The target is UPF0235 protein DEO34_05110 from Gammaproteobacteria.

Target sequence: MSVRNIQFSLRPRIIKEFFALHKNGDELPVWLIWKHEGWLVQLAIRSGARETRADGVLNDRLKLFVKAPPIEGRANQTIIAAIAEAVDTTRSGVQLVSGLKSKQKSVRIELPREAGMRLSQQLASIGH

Starting nanobody, numbered sequentially along the chain: QVQLVESGGGLVQAGGSLRLACIASGRTFSIDRVAWFRQAPGKEREFVAAIGWALGKTYYGESVKGRFTISRDNAKNTVYLQMNRLKPEDTAVYFCAAAESHGYPADNPAGYAFWGQGTQVTVSS

The two are predicted to dock like this:
Amino acid sequence: MSVRNIQFSLRPRIIKEFFALHKNGDELPVWLIWKHEGWLVQLAIRSGARETRADGVLNDRLKLFVKAPPIEGRANQTIIAAIAEAVDTTRSGVQLVSGLKSKQKSVRIELPREAGMRLSQQLASIGH
Amino acid sequence: QVQLVESGGGLVQAGGSLRLACIASGRTFSIDRVAWFRQAPGKEREFVAAIGWALGKTYYGESVKGRFTISRDNAKNTVYLQMNRLKPEDTAVYFCAAAESHGYPADNPAGYAFWGQGTQVTVSS
């Protein structure tokens, strides 16, 4: 039995991740998360706008102006319909999963994991 | 159930313009997309244009891009097709169609559950 300490060096095995990032495609925004076999979209909502449109990031959430009166339920329906149109999917594949009465909402989209980069672009471009 | 009624068809000289309207009634809250298709005698149905109900995202067939403009007025449940610089090959029956989903390609007639009766457009030389 050798009590000789086998030196471990783990440093470079982790660092070559840049090929994995490049090979796997792209970085996703912090507001778009793959979770529970679907996509979770973190939104910061501003209702009462003239047009529904994305407007960058606010507090790590996609900022979304929503063309709807500030009447409970109308903004949520508008958000679901707009997202479904933006990403070319069914309304039933888009679900509000938190923030029913909050300006901070989370929406789930039932699309494959491979759709991530496309979804990020489609969502960030709403109204443009 | 959704009902669609087209109007605005007619006879026009080549180079002219025409505006079609498609008025939706019934359960219109379920509409996600409205499209125009056309069919000339002896030919297959051709996609013309479509518009999304929530965002107004537009789609055009290659043969009409740049000449035709689709628009909507959600308050009136109406979709318009402005057709400019008309050619004799634009002669066809124009059908309005509505889809309850964005899950099919905009140019695929299988995605459209409701269809109007059609309106004739005739472009003379």
């Amino acid at each position: 039995m050798s009590v000789r300490n086998i030196q471990f060096s783990l440093r470079p095995r982790i660092i070559k991740e840049f090929f994995a990032l490049h090979k796997n495609g792209d970085e996703l925004p912090v507001w778009l998360i793959w979770k529970h076999e679907g996509w979770l979209v973190q939104l910061a909502i501003r209702s009462g706008a003239r047009e529904t449109r994305a407007d960058g990031v606010l507090n790590d959430r996609l900022k979304l102006f929503v063309k709807a009166p500030p009447i409970e339920g109308r903004a949520n329906q508008t958000i679901i319909a707009a997202i479904a149109e933006a990403v070319d999917t069914t309304r039933s594949g888009v679900q509000l999963v938190s923030g029913l009465k909050s300006k901070q909402k989370s929406v789930r989209i039932e699309l494959p994991r491979e759709a991530g980069m496309r979804l990020s672009q489609q969502l960030a471009s709403i109204g443009h | 159930q959704v009902q669609l009624v087209e109007s605005g068809g007619g006879l026009v000289q080549a180079g002219g313009s025409l505006r079609l309207a498609c008025i939706a009634s019934g359960r219109t809250f379920s509409i996600d997309r409205v499209a125009w298709f056309r069919q000339a005698p002896g030919k297959e149905r051709e996609f013309v244009a479509a518009i999304g109900w929530a965002l107004g995202k537009t789609y055009y067939g290659e043969s009409v891009k740049g000449r035709f403009t689709i628009s909507r007025d959600n308050a009136k449940n109406t979709v318009y097709l402005q057709m400019n610089r008309l050619k004799p090959e634009d002669t066809a029956v124009y059908f309005c169609a509505a889809a309850e989903s964005h899950g099919y390609p905009a140019d695929n007639p299988a995605g459209y559950a409701f269809w109007g009766q059609g309106t004739q457009v005739t472009v003379s030389s």

All structures and binding effects described here are inferred by computation, not observed.

The first mutant changes nanobody His102 to Ser. This CDR3 histidine rests against target Ala84, Glu85, Asp88 and Thr89. Against the parent (the best design so far, here the starting one), the mutant likely loses on predicted binding. It yields no reliable model of the complex; serine may be too short to cover this patch.

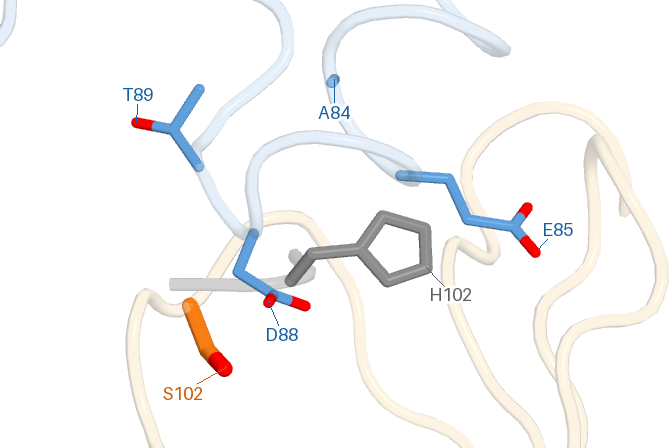
His102 to Ser, superposed on the parent near target Ala84, Glu85, Asp88 and Thr89, with the old side chain gray, the new one orange and target residues blue. Each close-up shows one of several predicted models, with close polar atoms joined by dashes; the text counts only contacts that most of the models share.

Next come two CDR2 replacements, Gly52 to Thr and Tyr59 to Val. The glycine grazes target Glu85, and the tyrosine hydrogen-bonds to target Asp88. It would seem that the pair leaves computed affinity much lower. The binding geometry is uncertain. Threonine may crowd the loop, and valine cannot make the tyrosine's bond.

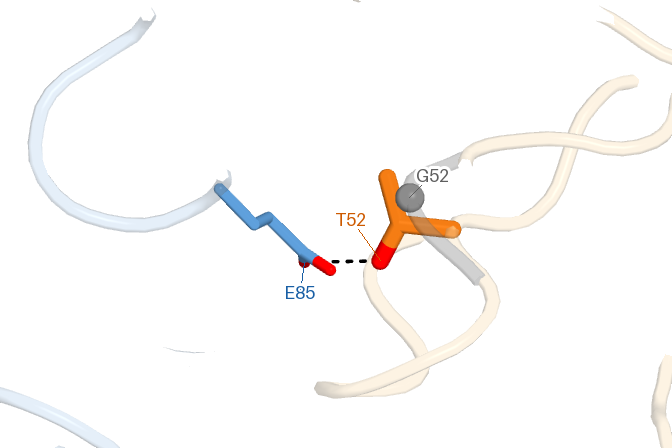
Gly52 to Thr, beside target Glu85.

Tyr59 to Pro is paired with Gly103 to Arg, at a CDR3 position that brushes target Asp88 and Thr89. It seems that this combination is unfavorable to modelled binding. No dependable pose emerges. Proline removes the hydroxyl offered to Asp88 and arginine adds bulk, so either could be responsible.

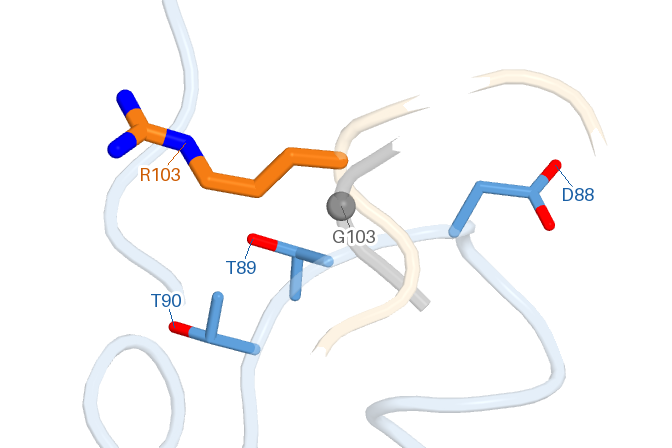
Gly103 to Arg, with target Asp88, Thr89 and Thr90.

Ser101 to Ile alters a CDR3 residue in light contact with target Thr90. This mutant is predicted to bind less strongly. Its placement is unresolved, but a branched, nonpolar side chain may be a poor match for this polar target loop.

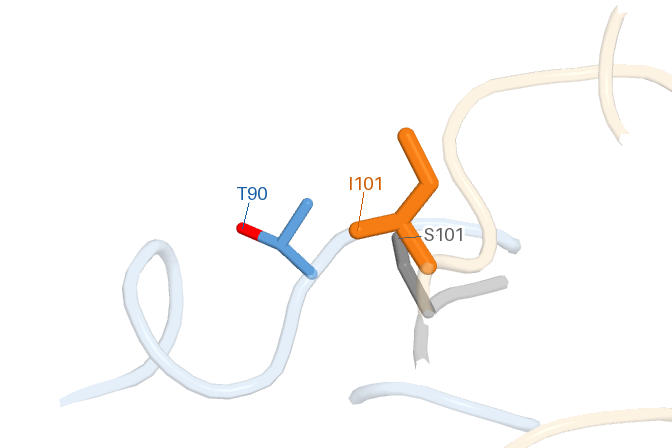
Ser101 to Ile, near target Thr90.

Ser30 to Thr, in CDR1 at the fringe of target Arg91, comes with Tyr59 to Asp, at the partner of target Asp88. Against the parent, the pair is expected to lose on binding. There is no trustworthy structure. Asp59 could repel Asp88, although neither replacement is tested alone.

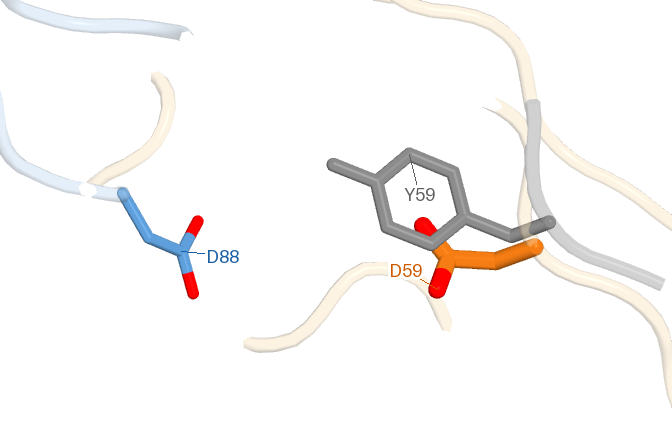
Tyr59 to Asp, with target Asp88.

Gly103 to Ile is a single replacement at the glycine that skims target Asp88 and Thr89. It would seem to leave predicted affinity lower. The model does not settle on a pose. Perhaps there is little room for a side chain here, or CDR3 needs glycine's flexibility.

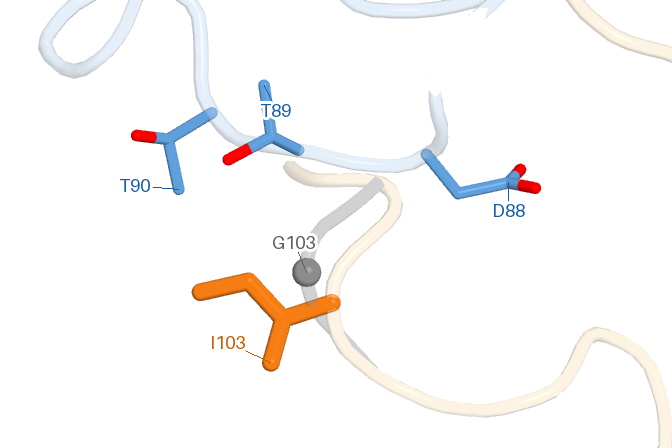
Gly103 to Ile, beside target Asp88, Thr89 and Thr90.

Gly56 to Ser changes a CDR2 residue whose backbone hydrogen-bonds to target Glu85. It seems that serine, placed in the parent, is favorable to computed binding, and this mutant becomes the parent. The same backbone bond persists, so the contacts do not explain the gain. Serine may steady the loop.

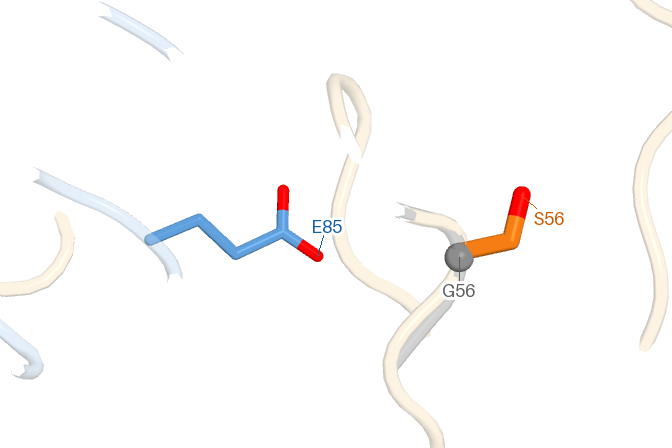
Gly56 to Ser, at target Glu85.

Trp53 to Phe shrinks another CDR2 residue that bonds to target Glu85 through its backbone. The mutant is predicted to bind more strongly and is carried forward. Phe53 keeps the bond, and neighboring Ala54 now packs against Glu85. The smaller ring may let the loop sit closer.

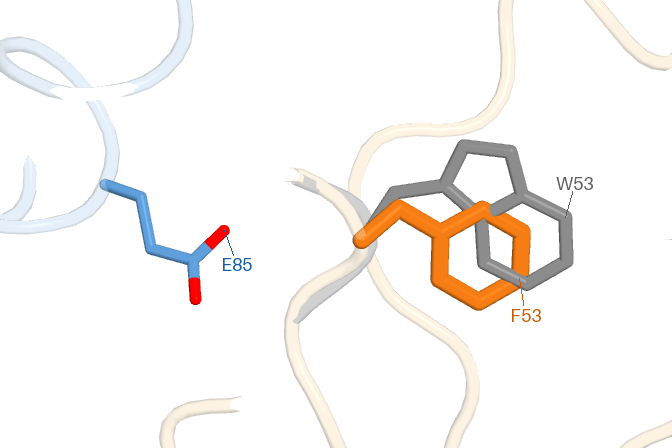
Trp53 to Phe, with target Glu85.

Gly52 to Lys and Ser101 to Gly replace residues that only graze target Glu85 and Thr90, respectively. Against the parent, this mutant likely loses on modelled binding by a wide margin. Lys52 packs against Glu85 and forms a salt bridge with target Asp88, Gly101 brushes target Thr89 and Thr90, and nanobody His102 gains a backbone bond to Thr89. However, nanobody Phe53, Ser56 and Lys57 all lose their backbone bonds to Glu85, a cost that appears to outweigh the new charge pair.

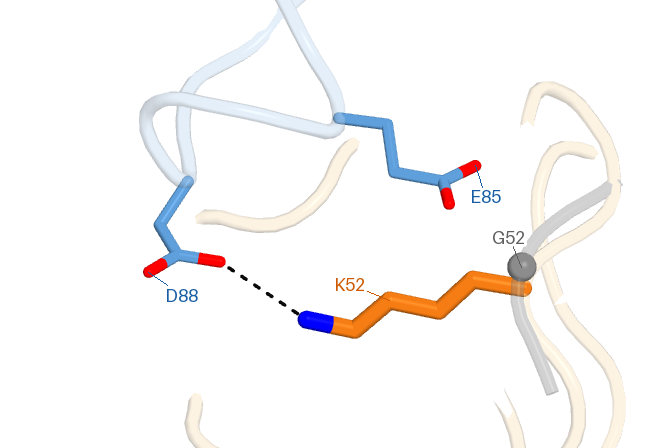
Gly52 to Lys, with target Glu85 and Asp88.

Gly52 to Asp, again at the edge of target Glu85, is combined with Ala54 to Leu. The alanine lies against target Ala81 and Glu85 and bonds to the latter through its backbone. It would seem that these replacements leave predicted affinity far lower. No convincing pose is found. Aspartate brings a like charge toward Glu85, and leucine may be too large against the helix.

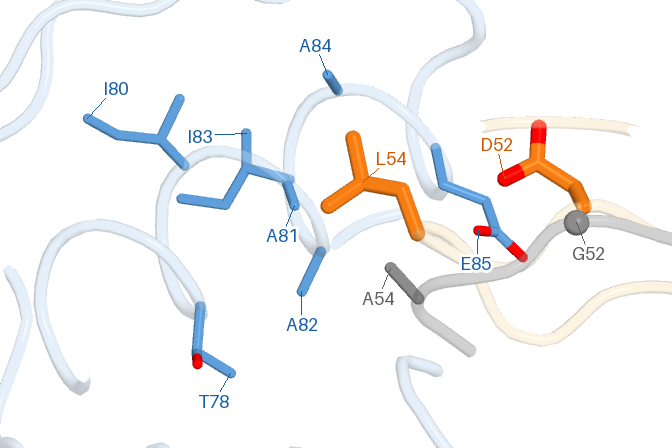
Ala54 to Leu and Gly52 to Asp, superposed on the parent beside target Ala81, Ala82 and Glu85.

Phe53 to Arg changes a backbone partner of target Glu85, while Gly103 to Glu changes a residue now skimming target Thr89 and Thr90. It seems that the pair is strongly unfavorable to computed binding. The complex cannot be modelled reliably. Losing the ring might unsettle CDR2, or glutamate might be repelled by nearby target Asp88.

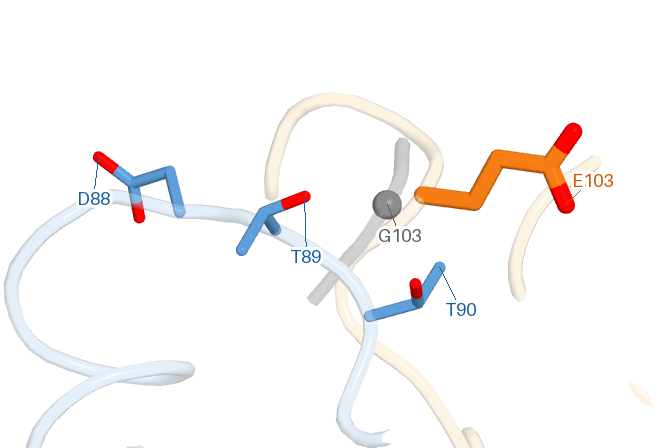
Gly103 to Glu, superposed on the parent near target Asp88, Thr89 and Thr90.

Leu55 to His is tried with Gly103 to His. The CDR2 leucine nestles among target Thr52, Ala82, Glu85, Ala86 and Ile126, with a backbone bond to Glu85; the glycine lightly touches target Thr89 and Thr90. This mutant is expected to bind much less strongly. Its pose is uncertain. A polar ring plausibly suits the leucine's largely nonpolar site poorly, but filling position 103 could also contribute.

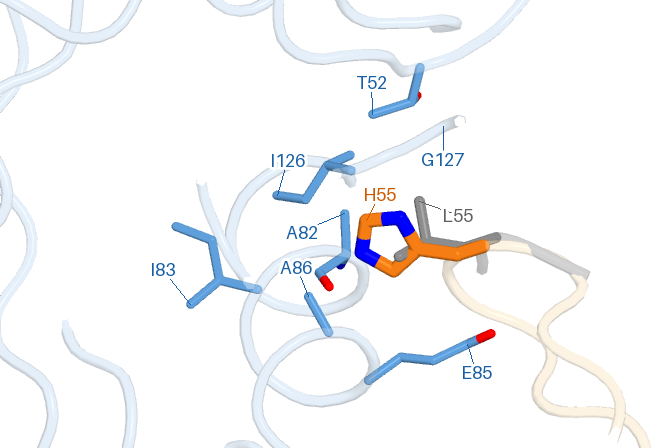
Leu55 to His, superposed on the parent among target Thr52, Ala82, Glu85, Ala86 and Ile126.

Ser101 to Asn and Tyr104 to Gly both lie in CDR3, where the serine grazes target Thr90 and the tyrosine has no lasting target contact. Against the parent, the pair likely wins on predicted binding, and both are kept. Asn101 packs against target Arg91 and makes a backbone-to-backbone hydrogen bond with it. Gly104 brushes target Asp88, Thr89 and Thr90, while nanobody His102 stops packing against Asp88. A more flexible loop may help Asn101 reach the target, though the two effects cannot be separated.

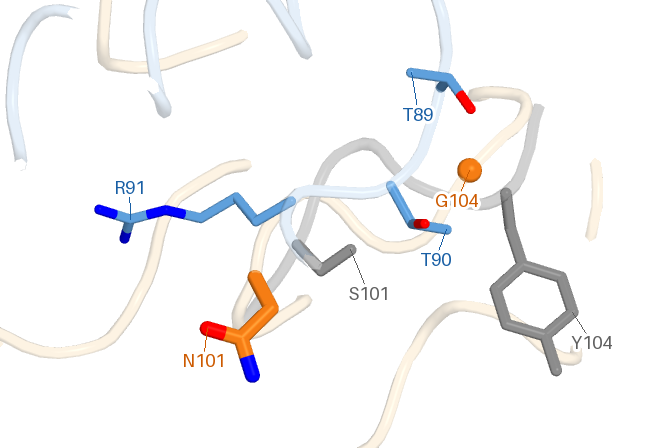
Ser101 to Asn and Tyr104 to Gly, with parent and mutant superposed at target Thr89, Thr90 and Arg91.

Gly52 to Ala and Gly104 to Arg add side chains next to target Glu85 and the target's Asp88–Thr90 stretch, respectively. It would seem that together they leave computed affinity much lower. No clear binding mode results, and crowding at either site is possible.

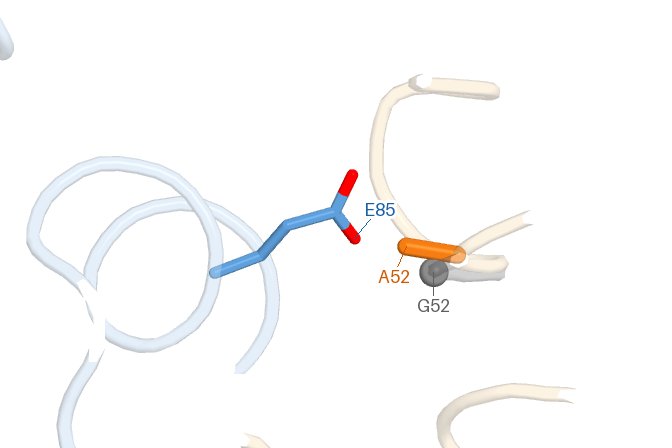
Gly52 to Ala from the double mutant, beside target Glu85.

Gly52 to Ala is then made alone, adding just a methyl group where the glycine grazes target Glu85. It seems that this replacement is strongly unfavorable to modelled binding. Ala52 packs against Glu85, but nanobody Phe53 and Ser56 lose their backbone bonds to it, and Lys57 loses a bond to the backbone of target Ala86. Apparently even a methyl disturbs the fit of CDR2 around the glutamate, which could account for the predicted losses of every mutant at this position.

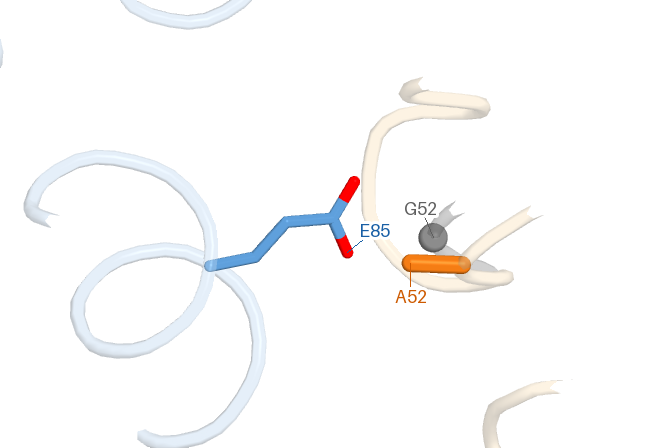
Gly52 to Ala as a single replacement, beside target Glu85.

Ala54 to Val accompanies His102 to Phe. The alanine contacts target Ala81 and Glu85, while the histidine packs against target Ala84 and Glu85 and bonds to the backbone of target Thr89. The mutant is predicted to bind more strongly and becomes the parent. Val54 covers target Ala81 and Ala82 and retains the backbone bond to Glu85, although nanobody Phe53 loses its own. Phe102 spans target Ala81, Ala84, Glu85 and Arg91. Better nonpolar coverage of the helix's alanines may explain the gain.

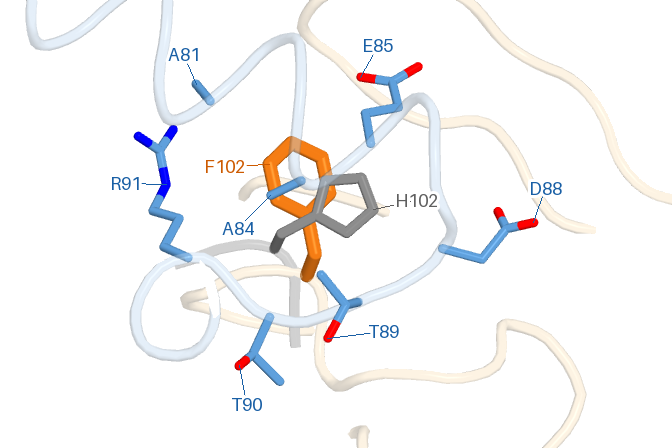
His102 to Phe, with target Ala81, Ala84, Glu85, Thr89 and Arg91.

Phe102 to Asn swaps the ring lying across target Ala81, Ala84, Glu85 and Arg91 for an amide. Against the parent, it likely ties on predicted binding, so Phe102 stays. Asn102 packs against Ala84 and Glu85 and hydrogen-bonds to the backbones of target Ala84 and Thr89. Nanobody Phe53 regains its Glu85 bond, while Asn101 stops packing against Arg91. Polar bonds appear to compensate for the lost ring.

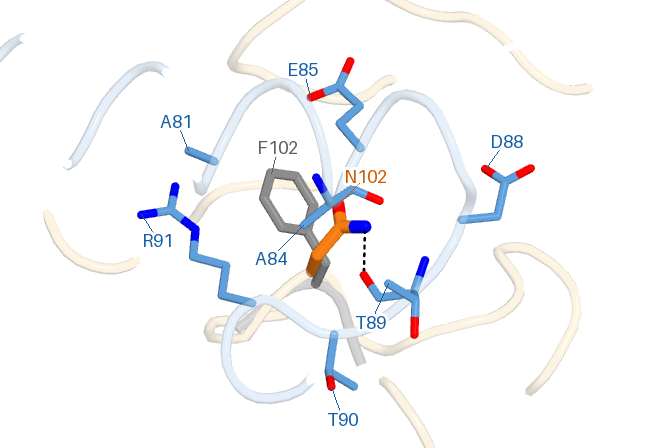
Phe102 to Asn, with target Ala81, Ala84, Glu85, Thr89 and Arg91.

The best design overall carries Trp53 to Phe, Ala54 to Val, Gly56 to Ser, Ser101 to Asn, His102 to Phe and Tyr104 to Gly. It is predicted to bind far better than the starting nanobody, with a confidently modelled interface.

Final sequence: QVQLVESGGGLVQAGGSLRLACIASGRTFSIDRVAWFRQAPGKEREFVAAIGFVLSKTYYGESVKGRFTISRDNAKNTVYLQMNRLKPEDTAVYFCAAAENFGGPADNPAGYAFWGQGTQVTVSS

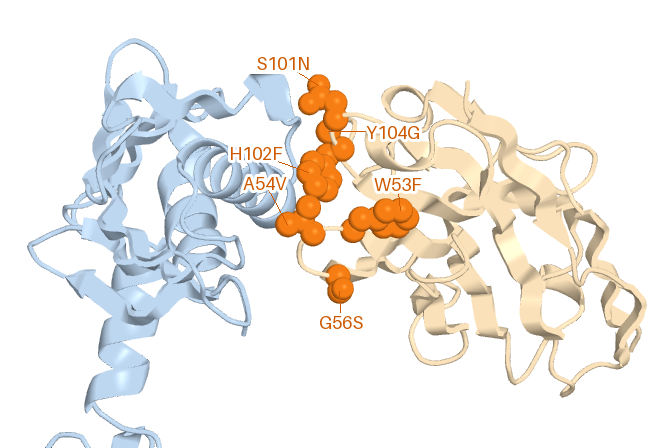
The final complex, with the target pale blue, the nanobody pale orange and side chains that differ from the start as orange spheres.

The predictions favor a binder whose CDR2 backbone cradles target Glu85, with hydrogen bonds from positions 54 through 57 and glycine at 52. Nonpolar side chains suit the surrounding helix: Val54 covers target Ala81 and Ala82, and Leu55 fills the site reaching toward target Ile126. Nanobody Lys57 and Tyr59 provide a positive charge and a hydroxyl for target Asp88, and Asp32 forms a salt bridge with target Arg91. In CDR3, Asn101 bonds to the backbones of target Arg91 and Ser92, position 102 accepts either phenylalanine's ring or asparagine's amide, and glycines suit 103 and 104.

The predictions argue against any side chain at nanobody position 52, bulk at 103, isoleucine at 101 and serine at 102. Replacing Leu55 or Tyr59 also looks risky, though each is changed only alongside another residue. A new salt bridge is unlikely to repay the loss of several backbone bonds to target Glu85.